The target is a lysoplasmalogenase from Nocardiaceae, and the binder is a nanobody. Its site is a largely polar patch of helices and loops, offering charged side chains and exposed backbone.

Target sequence: MRLTDASYTDAAYAAAAVATVVGAATHRSRLHAVAKPLLMPLLAVRSGAHRQPLLALGLGAATLGDIAMIDPDDDRRFTLGASSFAVMQGCWSILLYRNGSRPHSADVAPRVLGWAVGAVVATRCSPTVAPVSMAYGIALGTMSVLGADGDTRAVVGSTLFTVSDALVLARRVISDDRARTALEAVVLTTYIAAQYALVDSLTVSRRE

Starting nanobody: EVQLVESGGGLVQAGGSLRLSCVASGITLEDSRMAWYRQPPGNERDWVATIDPDYIKYADSVKGRFTVSRDNAKNTLYLQMNSLEPEDTATYYCWDMYNEIWGQGTLVTVSS

Here is the predicted structure of the unmutated complex.
Amino acid sequence: MRLTDASYTDAAYAAAAVATVVGAATHRSRLHAVAKPLLMPLLAVRSGAHRQPLLALGLGAATLGDIAMIDPDDDRRFTLGASSFAVMQGCWSILLYRNGSRPHSADVAPRVLGWAVGAVVATRCSPTVAPVSMAYGIALGTMSVLGADGDTRAVVGSTLFTVSDALVLARRVISDDRARTALEAVVLTTYIAAQYALVDSLTVSRRE
Amino acid sequence: EVQLVESGGGLVQAGGSLRLSCVASGITLEDSRMAWYRQPPGNERDWVATIDPDYIKYADSVKGRFTVSRDNAKNTLYLQMNSLEPEDTATYYCWDMYNEIWGQGTLVTVSS
Repeated sequence: MRLTDASYTDAAYAAAAVATVVGAATHRSRLHAVAKPLLMPLLAVRSGAHRQPLLALGLGAATLGDIAMIDPDDDRRFTLGASSFAVMQGCWSILLYRNGSRPHSADVAPRVLGWAVGAVVATRCSPTVAPVSMAYGIALGTMSVLGADGDTRAVVGSTLFTVSDALVLARRVISDDRARTALEAVVLTTYIAAQYALVDSLTVSRRE
Repeated sequence: EVQLVESGGGLVQAGGSLRLSCVASGITLEDSRMAWYRQPPGNERDWVATIDPDYIKYADSVKGRFTVSRDNAKNTLYLQMNSLEPEDTATYYCWDMYNEIWGQGTLVTVSS
């Protein structure tokens, strides 16, 4: 991909990101629903993902997850989204492992604790989605452990992804409408930044 | 088509050094993320080091003893192995992450 093409895809990603967040924050559901599914395809174009099968599969799964999570309060859509993102987390984990990331006990322990806390919250406060949330948490935790051993982009991206997903669960258990709207904006913003950093870290260089 | 050819393996006494080479064709190594792996006899392939334009990372077992470098003019990846130990005995492979291509490997045997 040429440098000028990267500038255009970065601008398009930023525009889709703003539209996604603003659409959610101002309750413009059509704007949100149109903009959100463009995010991961734009990263796929930016990264040349058609040349990297696991990256393409992960971005495809993330696109399906983004579509499902347009309405994250619907339990069936939440389940489909979590399942789709679990596939993506598997793809990111394999790619991180291939880059030399390895699990270390210092990184594993806090992720197990975080998973346990999330499992308690899900089973007590959102029991219909608890099984899929707990299964997804294992996938996220695996990716996050490997991301902690990656380059700076992988560390930043996996951390932001973990924060974003923690806030998804928190939003499901909060009833205040203003807090829910603010949380969704933070979830989307952290997610959008996380994927940009992670995909950048996982993209191999151009070749002749 | 992409091809990777490793060379430089052989028999060396413990404490010795070897330099392995991986010559690439069909790709430009300067722009690629590459790795060295090794497969000890009877074991699975194990990661040794990764190099890309932005960083180099080593496995803990080889850190301080092995150095990865590349010569862009020769389109060649190097693995300098110092202070070799018998547990470093393995077939060493270079790996092109973009095309998912392995070289044929070069055997390194470290005798005590």

The site brings together target stretches S47–P53, Y97–R102, D149–R153 and S201–R206. Numbering is sequential along each chain, not by an antibody scheme. All structures and binding effects here are predicted by computer, and none is measured in a laboratory. Each step changes the parent, the best design so far.

Q: What does S32Y/N99Y, in the binder's CDR1 and CDR3 loops, do?

A: It outperforms the starting design in silico and becomes the parent. Binder S32 has no stable contact, whereas the larger tyrosine rests against target S205. Binder position 99 stays unengaged. Elsewhere, binder R33 and K57 gain hydrogen bonds to the backbone of target T203 and D149, respectively. The added packing may help, but neither change is tested alone.

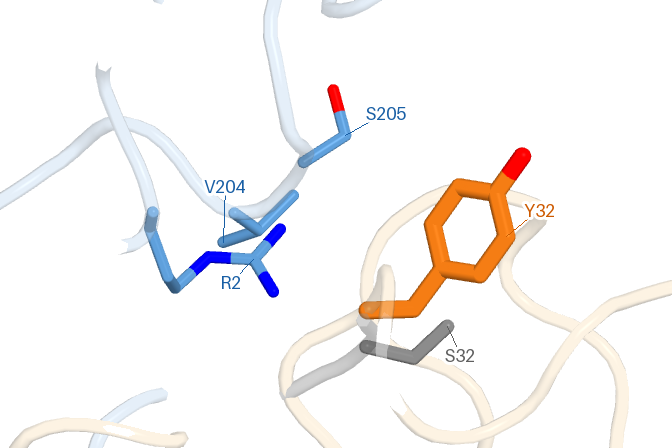
S32Y near target V204 and S205, with the old side chain gray, the new one orange and target residues blue. In every panel, a dashed line is a polar contact in that particular model; the discussion ignores those that don't recur across predictions.

Q: How does Y32K/P53I, in CDR1 and CDR2, fare?

A: It underperforms by a wide margin in silico. The lysine only grazes target V204 and S205, and the isoleucine, replacing an unengaged proline, only brushes target R206. The backbone bonds just gained disappear. Losing both a ring and a rigid proline may unsettle the loops.

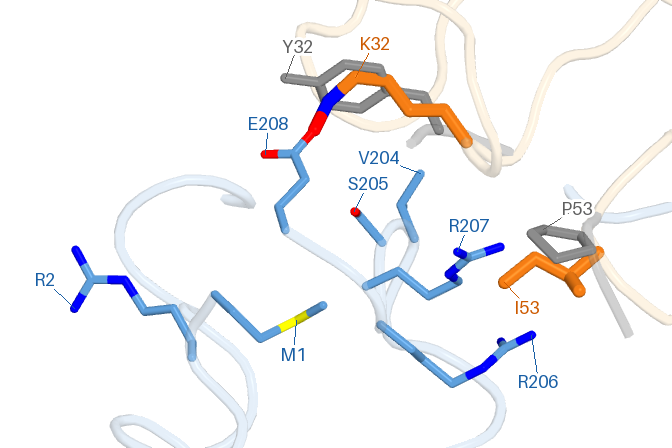
Y32K/P53I beside target V204, S205 and R206.

Q: What about M97N/E100D, both in CDR3?

A: This design is more likely to bind, by the model, and is the new parent. Binder M97 lies against target R98, N99 and V204. Asparagine instead hydrogen-bonds to target N99 and the backbone of L202 and V204, while its own backbone bonds to target Q52. A small amide both donates and accepts hydrogen bonds, which plausibly suits this polar spot. Binder D100 keeps the salt bridge to target R98 and adds packing against Q52.

The pose also shifts. Binder R33 trades backbone bonds with target T203 and V204 for a salt bridge to D151, and binder Y99 reaches target R51. The gain belongs to both changes together.

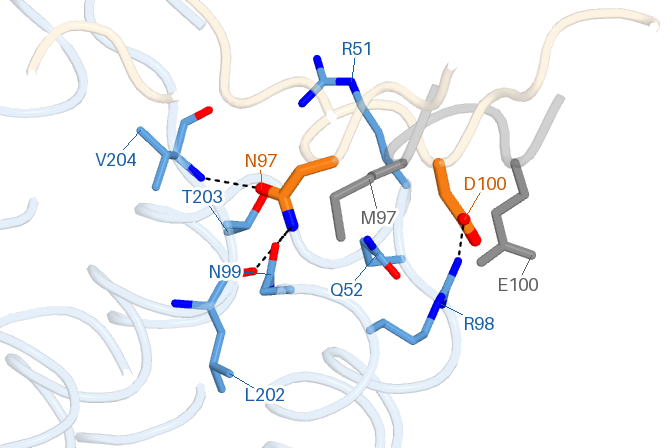
M97N/E100D among target Q52, R98, N99, L202 and V204.

Q: What follows from Y32R/D52E/D54S/Y98F, across all three CDRs?

A: By the model, binding becomes much less likely. Binder R32 finds a salt bridge to target E208, but positions 52 and 54 lose theirs to target R153 and R206, and E52 remains near the like charge of target D151. Lacking tyrosine's hydroxyl, binder F98 loses the hydrogen bond to target R51. The losses seem to outweigh the new bridge.

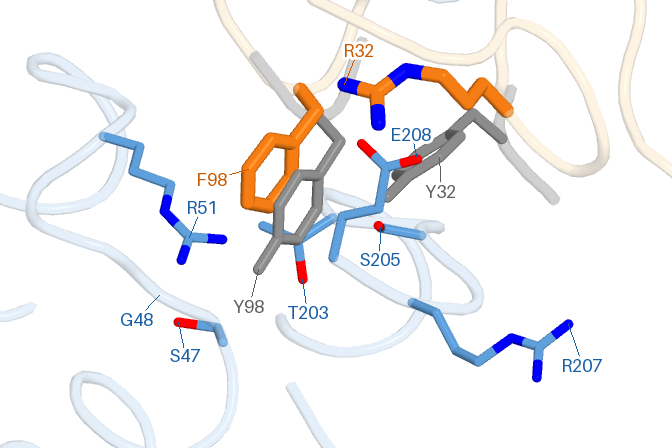
Y98F and Y32R with target R51, S205 and E208.

Q: How does Y55H/K57R, in CDR2, compare?

A: It underperforms the parent in silico. The smaller histidine hardly reaches target D151, against which tyrosine packs. Arginine keeps the positive charge, yet exchanges lysine's salt bridge with target D149 for a hydrogen bond to the backbone of target N99. Side-chain shape apparently matters here as well as charge.

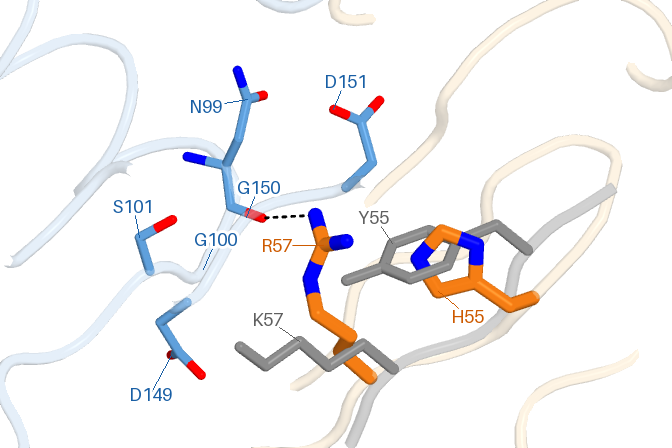
K57R and Y55H near target N99, D149 and D151.

Q: What happens with Y55D/N97T/Y98K/D100S, in CDR2 and CDR3?

A: The variant is far less likely to bind, by the model, and cannot be placed reliably, so its contacts are unknown. In the parent's pose, binder D55 would face target D151 and binder K98 target R51, both like-charge pairings. Serine also cannot form the salt bridge to target R98.

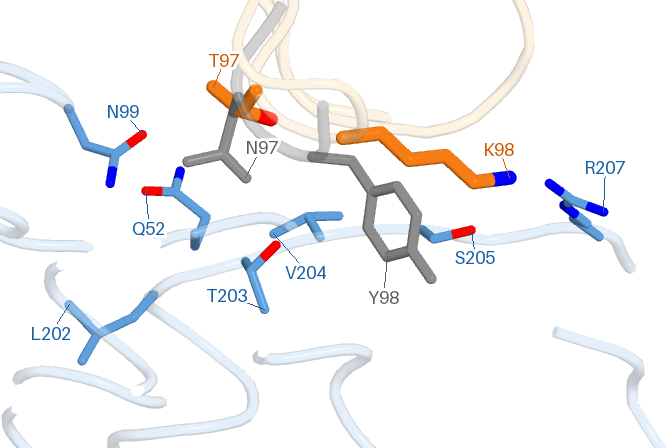
Y98K and N97T overlaid on the parent's pose, near target Q52, N99 and S205.

Q: And D31W/N97Y, in CDR1 and CDR3?

A: In silico, it underperforms heavily. Tryptophan still lies against target R206 but lacks the parent's backbone bond there. Binder Y97 packs against target L95, N99 and V204 and keeps the bond to L202, while those to Q52, N99 and V204 go. Bulk seems a poor substitute for these polar links.

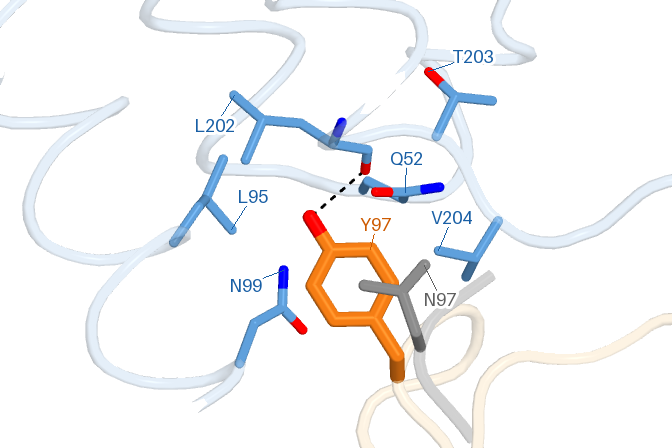
N97Y among target L95, N99, L202 and V204.

Q: What is the effect of Y32H/N97V, in the same loops?

A: The model makes it much less likely to bind. Binder H32 gains a hydrogen bond to target R206, though binder D31 loses its backbone bond to that residue. Valine has no polar side-chain group and merely rests against target V204. Losing the asparagine's network is a likely cost.

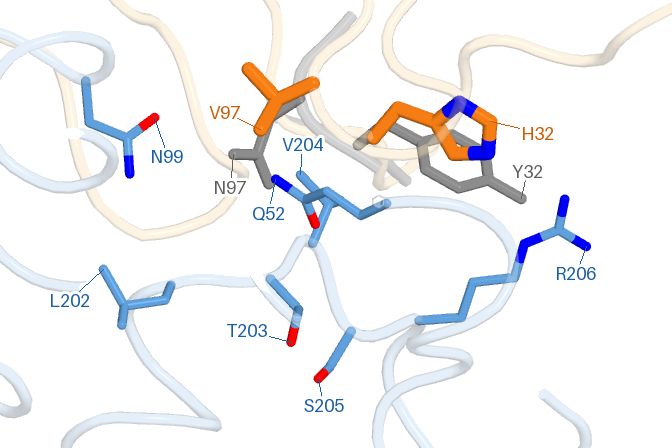
N97V and Y32H with target N99, V204 and R206.

Q: Where does D31E/Y98R, also in CDR1 and CDR3, lead?

A: It greatly underperforms in silico, and no dependable pose emerges. In the parent, binder D31 holds target R206, and binder Y98 both packs against and hydrogen-bonds to target R51. An arginine there might repel R51, though no contacts are available to confirm it.

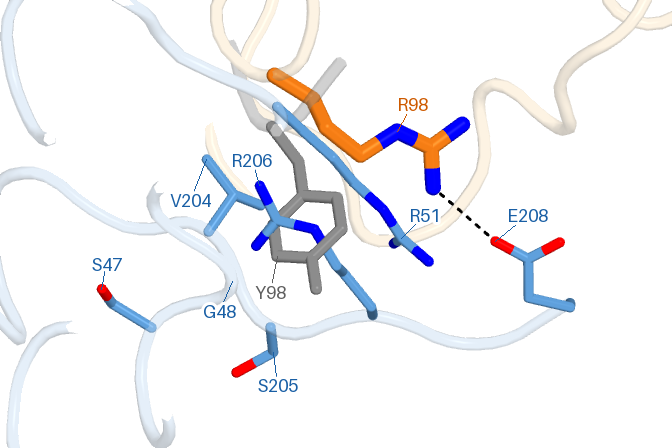
Y98R near target R51, V204 and S205.

Q: What comes of T28D/Y32R/I56L/Y99N, spread over the three CDRs?

A: It outperforms the parent in silico and takes its place. Binder position 99, asparagine again, hydrogen-bonds to target R51 where tyrosine only packs, and binder Y55 gains contact with target G150. Binder R32 just skims target V204 and S205, giving up tyrosine's packing, while positions 28 and 56 have no lasting contact before or after. The bond to R51 may contribute, but no change is isolated.

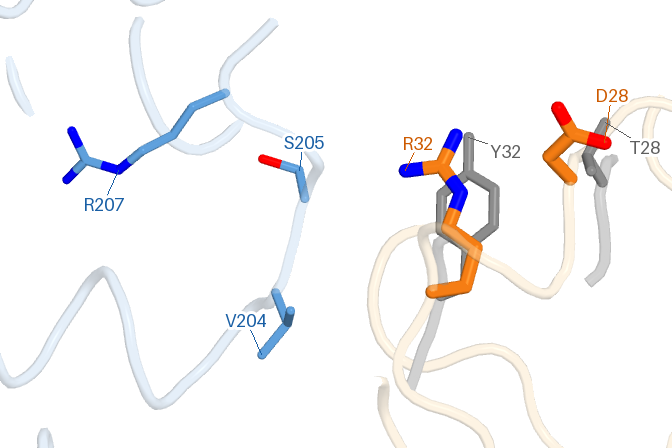
Y32R and T28D with target V204, S205 and R207.

Q: How does the design respond to L29V/N97K, in CDR1 and CDR3?

A: It becomes far less likely to bind, by the model, which finds no convincing placement. Binder L29 has no stable target contact, whereas N97 is closely fitted against target N99 and L202–V204. A long, charged lysine probably fits that space badly, although L29V could also disturb its own loop.

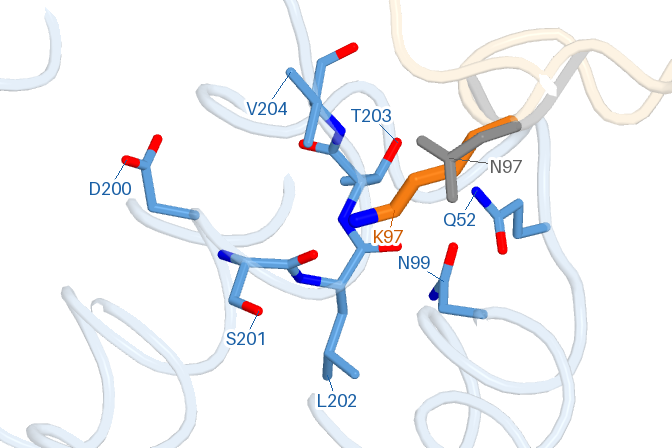
N97K overlaid on the parent's pose, among target N99, L202, T203 and V204.

Q: What does D31Q/N97R/Y98F/D100N do in those two loops?

A: It underperforms severely in silico, leaving the pose uncertain. The changes remove the binder charges that pair with target R206 and R98, along with the hydroxyl near target R51, and put a large arginine in place of the compact N97. Any of these could contribute.

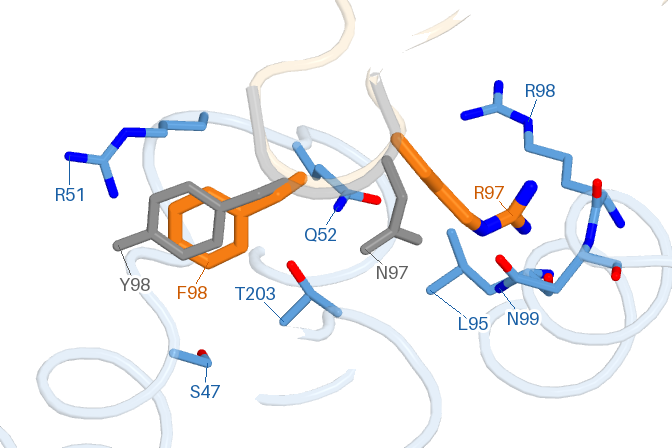
N97R and Y98F overlaid on the parent's pose, near target R51, Q52 and N99.

Q: What about D31N/R33K/K57G/Y98Q, involving every CDR?

A: Binding is much less likely, by the model, and no trustworthy pose results. The parent's R33 links target N99, D151, S201 and V204, a reach that lysine's smaller charged tip may not match. The other changes remove the charges facing target R206 and D149 and the ring lying against target R51.

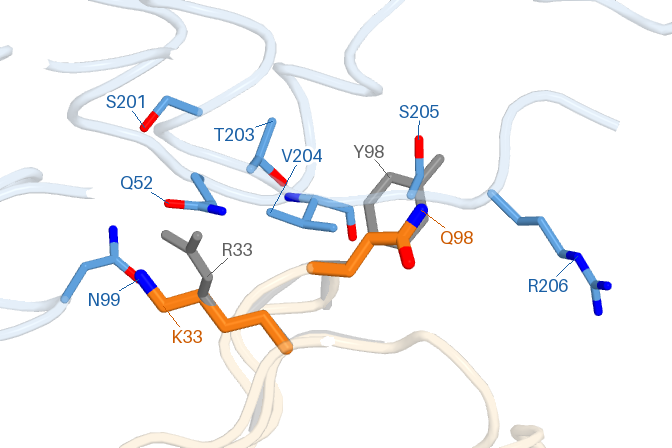
R33K and Y98Q overlaid on the parent's pose, near target N99, S201 and S205.

Q: How does D52A/N99W, in the binder's CDR2 and CDR3, turn out?

A: This pair underperforms markedly in silico. Alanine removes a like charge near target D151, but also the salt bridge to target R153. Tryptophan replaces the hydrogen bond to target R51 with packing. Binder D31 lets go of target R206, and binder R33 loses its hydrogen bond to target N99. Any relief from repulsion seems too small to cover these losses.

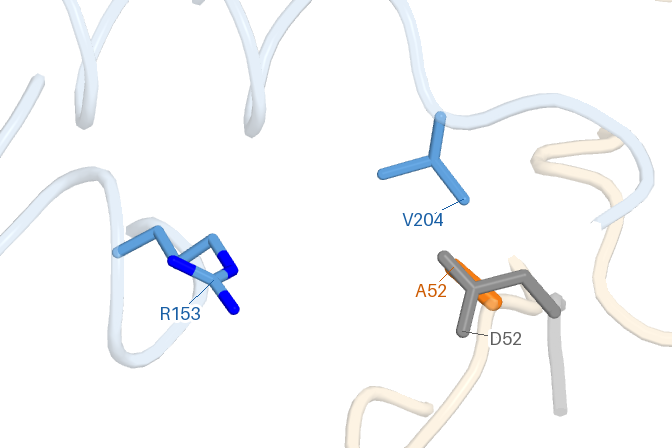
D52A beside target R153 and V204.

Q: What results from R33Y/K57Y/N97S/D100E, across the three CDRs?

A: The model rates it far less likely to bind and cannot settle on a pose. Tyrosines cannot replace the salt bridges from binder R33 and K57 to target D151 and D149. Serine may also be too short to span the partners of binder N97.

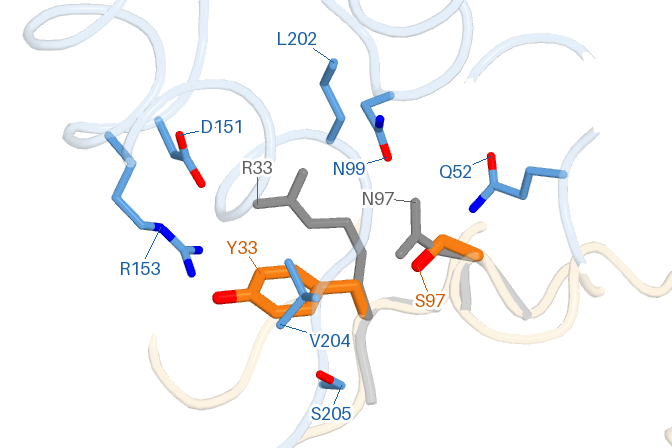
R33Y and N97S overlaid on the parent's pose, near target N99, D151 and L202.

Q: How does R32S/D100E, in CDR1 and CDR3, perform?

A: It underperforms substantially in silico. Binder position 32 is only marginally in contact either way. The longer glutamate keeps the bridge to target R98 but leaves Q52. Farther off, binder D31 and D52 lose their bridges to target R206 and R153, and binder R33 its hydrogen bond to target N99. Modest changes may thus disturb the fit across the interface.

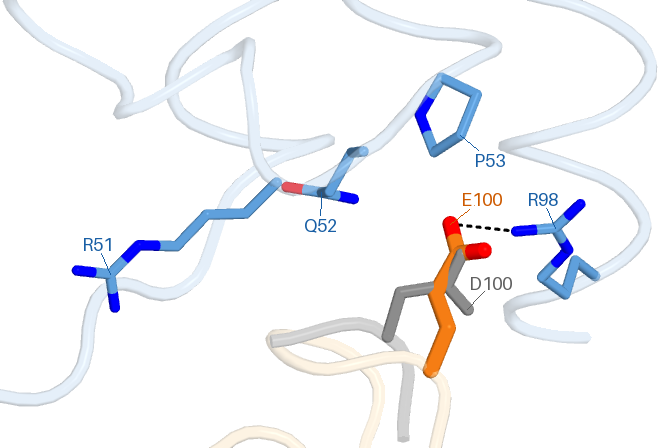
D100E with target Q52 and R98.

Q: What happens with D28T/R32Y/L56I/N97V, which reverses three earlier changes and alters CDR3?

A: It is much less likely to bind, by the model. The three reversals leave their own contacts essentially as they are. Valine again reduces the network of binder N97 to packing against target V204. Binder D31 also loses its bridge to target R206, and binder N99 its bond to target R51. Both steps containing N97V fare poorly, which points toward that change without isolating it.

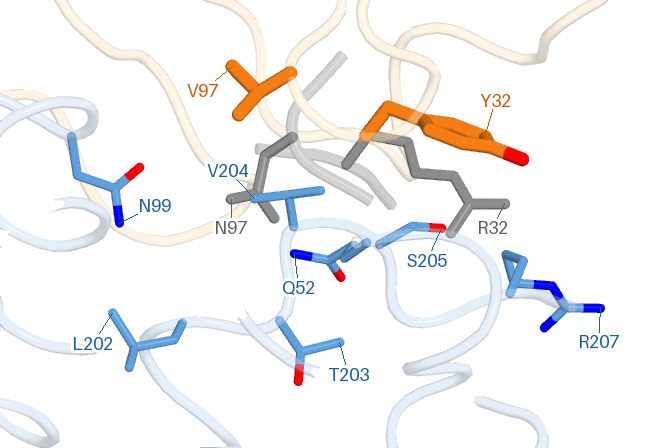
N97V and R32Y among target Q52, N99, V204 and S205.

The best design is the parent produced by T28D/Y32R/I56L/Y99N. It differs from the start by T28D/S32R/I56L/M97N/E100D and far outperforms it in silico, with a confidently predicted interface.

Final nanobody: EVQLVESGGGLVQAGGSLRLSCVASGIDLEDRRMAWYRQPPGNERDWVATIDPDYLKYADSVKGRFTVSRDNAKNTLYLQMNSLEPEDTATYYCWDNYNDIWGQGTLVTVSS

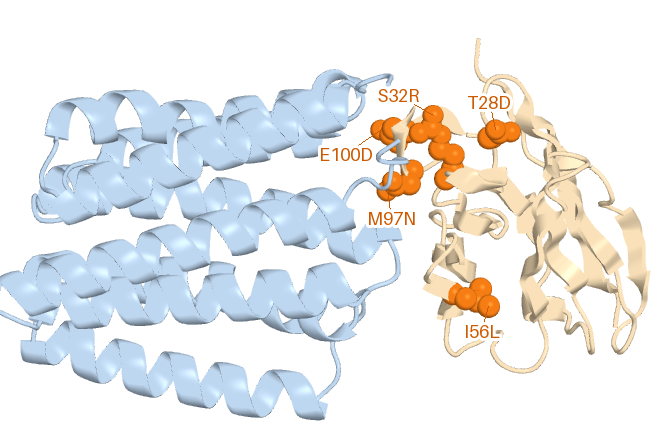
The whole final complex, with the target pale blue, the binder pale orange and side chains that differ from the start as orange spheres.

For this target, the predictions favor a closely fitted polar CDR3. Binder N97 offers a small amide to target N99 and the backbone of L202 and V204, and binder D100 a short acid to target R98. The hydroxyl-bearing ring of binder Y98 and the amide of binder N99 both engage target R51.

Around this center, they favor matched charges: binder D31 and D52 opposite target R206 and R153, and binder R33 and K57 opposite target D151 and D149. Aromatic binder residues supply packing, with W47 on target G100 and R102, Y55 on target G150 and D151, and W95 on target N99. Binder framework residue Y37 and CDR2 residue T50 bond to the target backbone at R98 and N99.

Although the changes come in groups, the predictions consistently disfavor designs that replace binder N97, lose the tyrosine at 98, or break the surrounding salt bridges. Even changes that preserve charge call for caution, since length and shape appear to decide which partner a side chain reaches.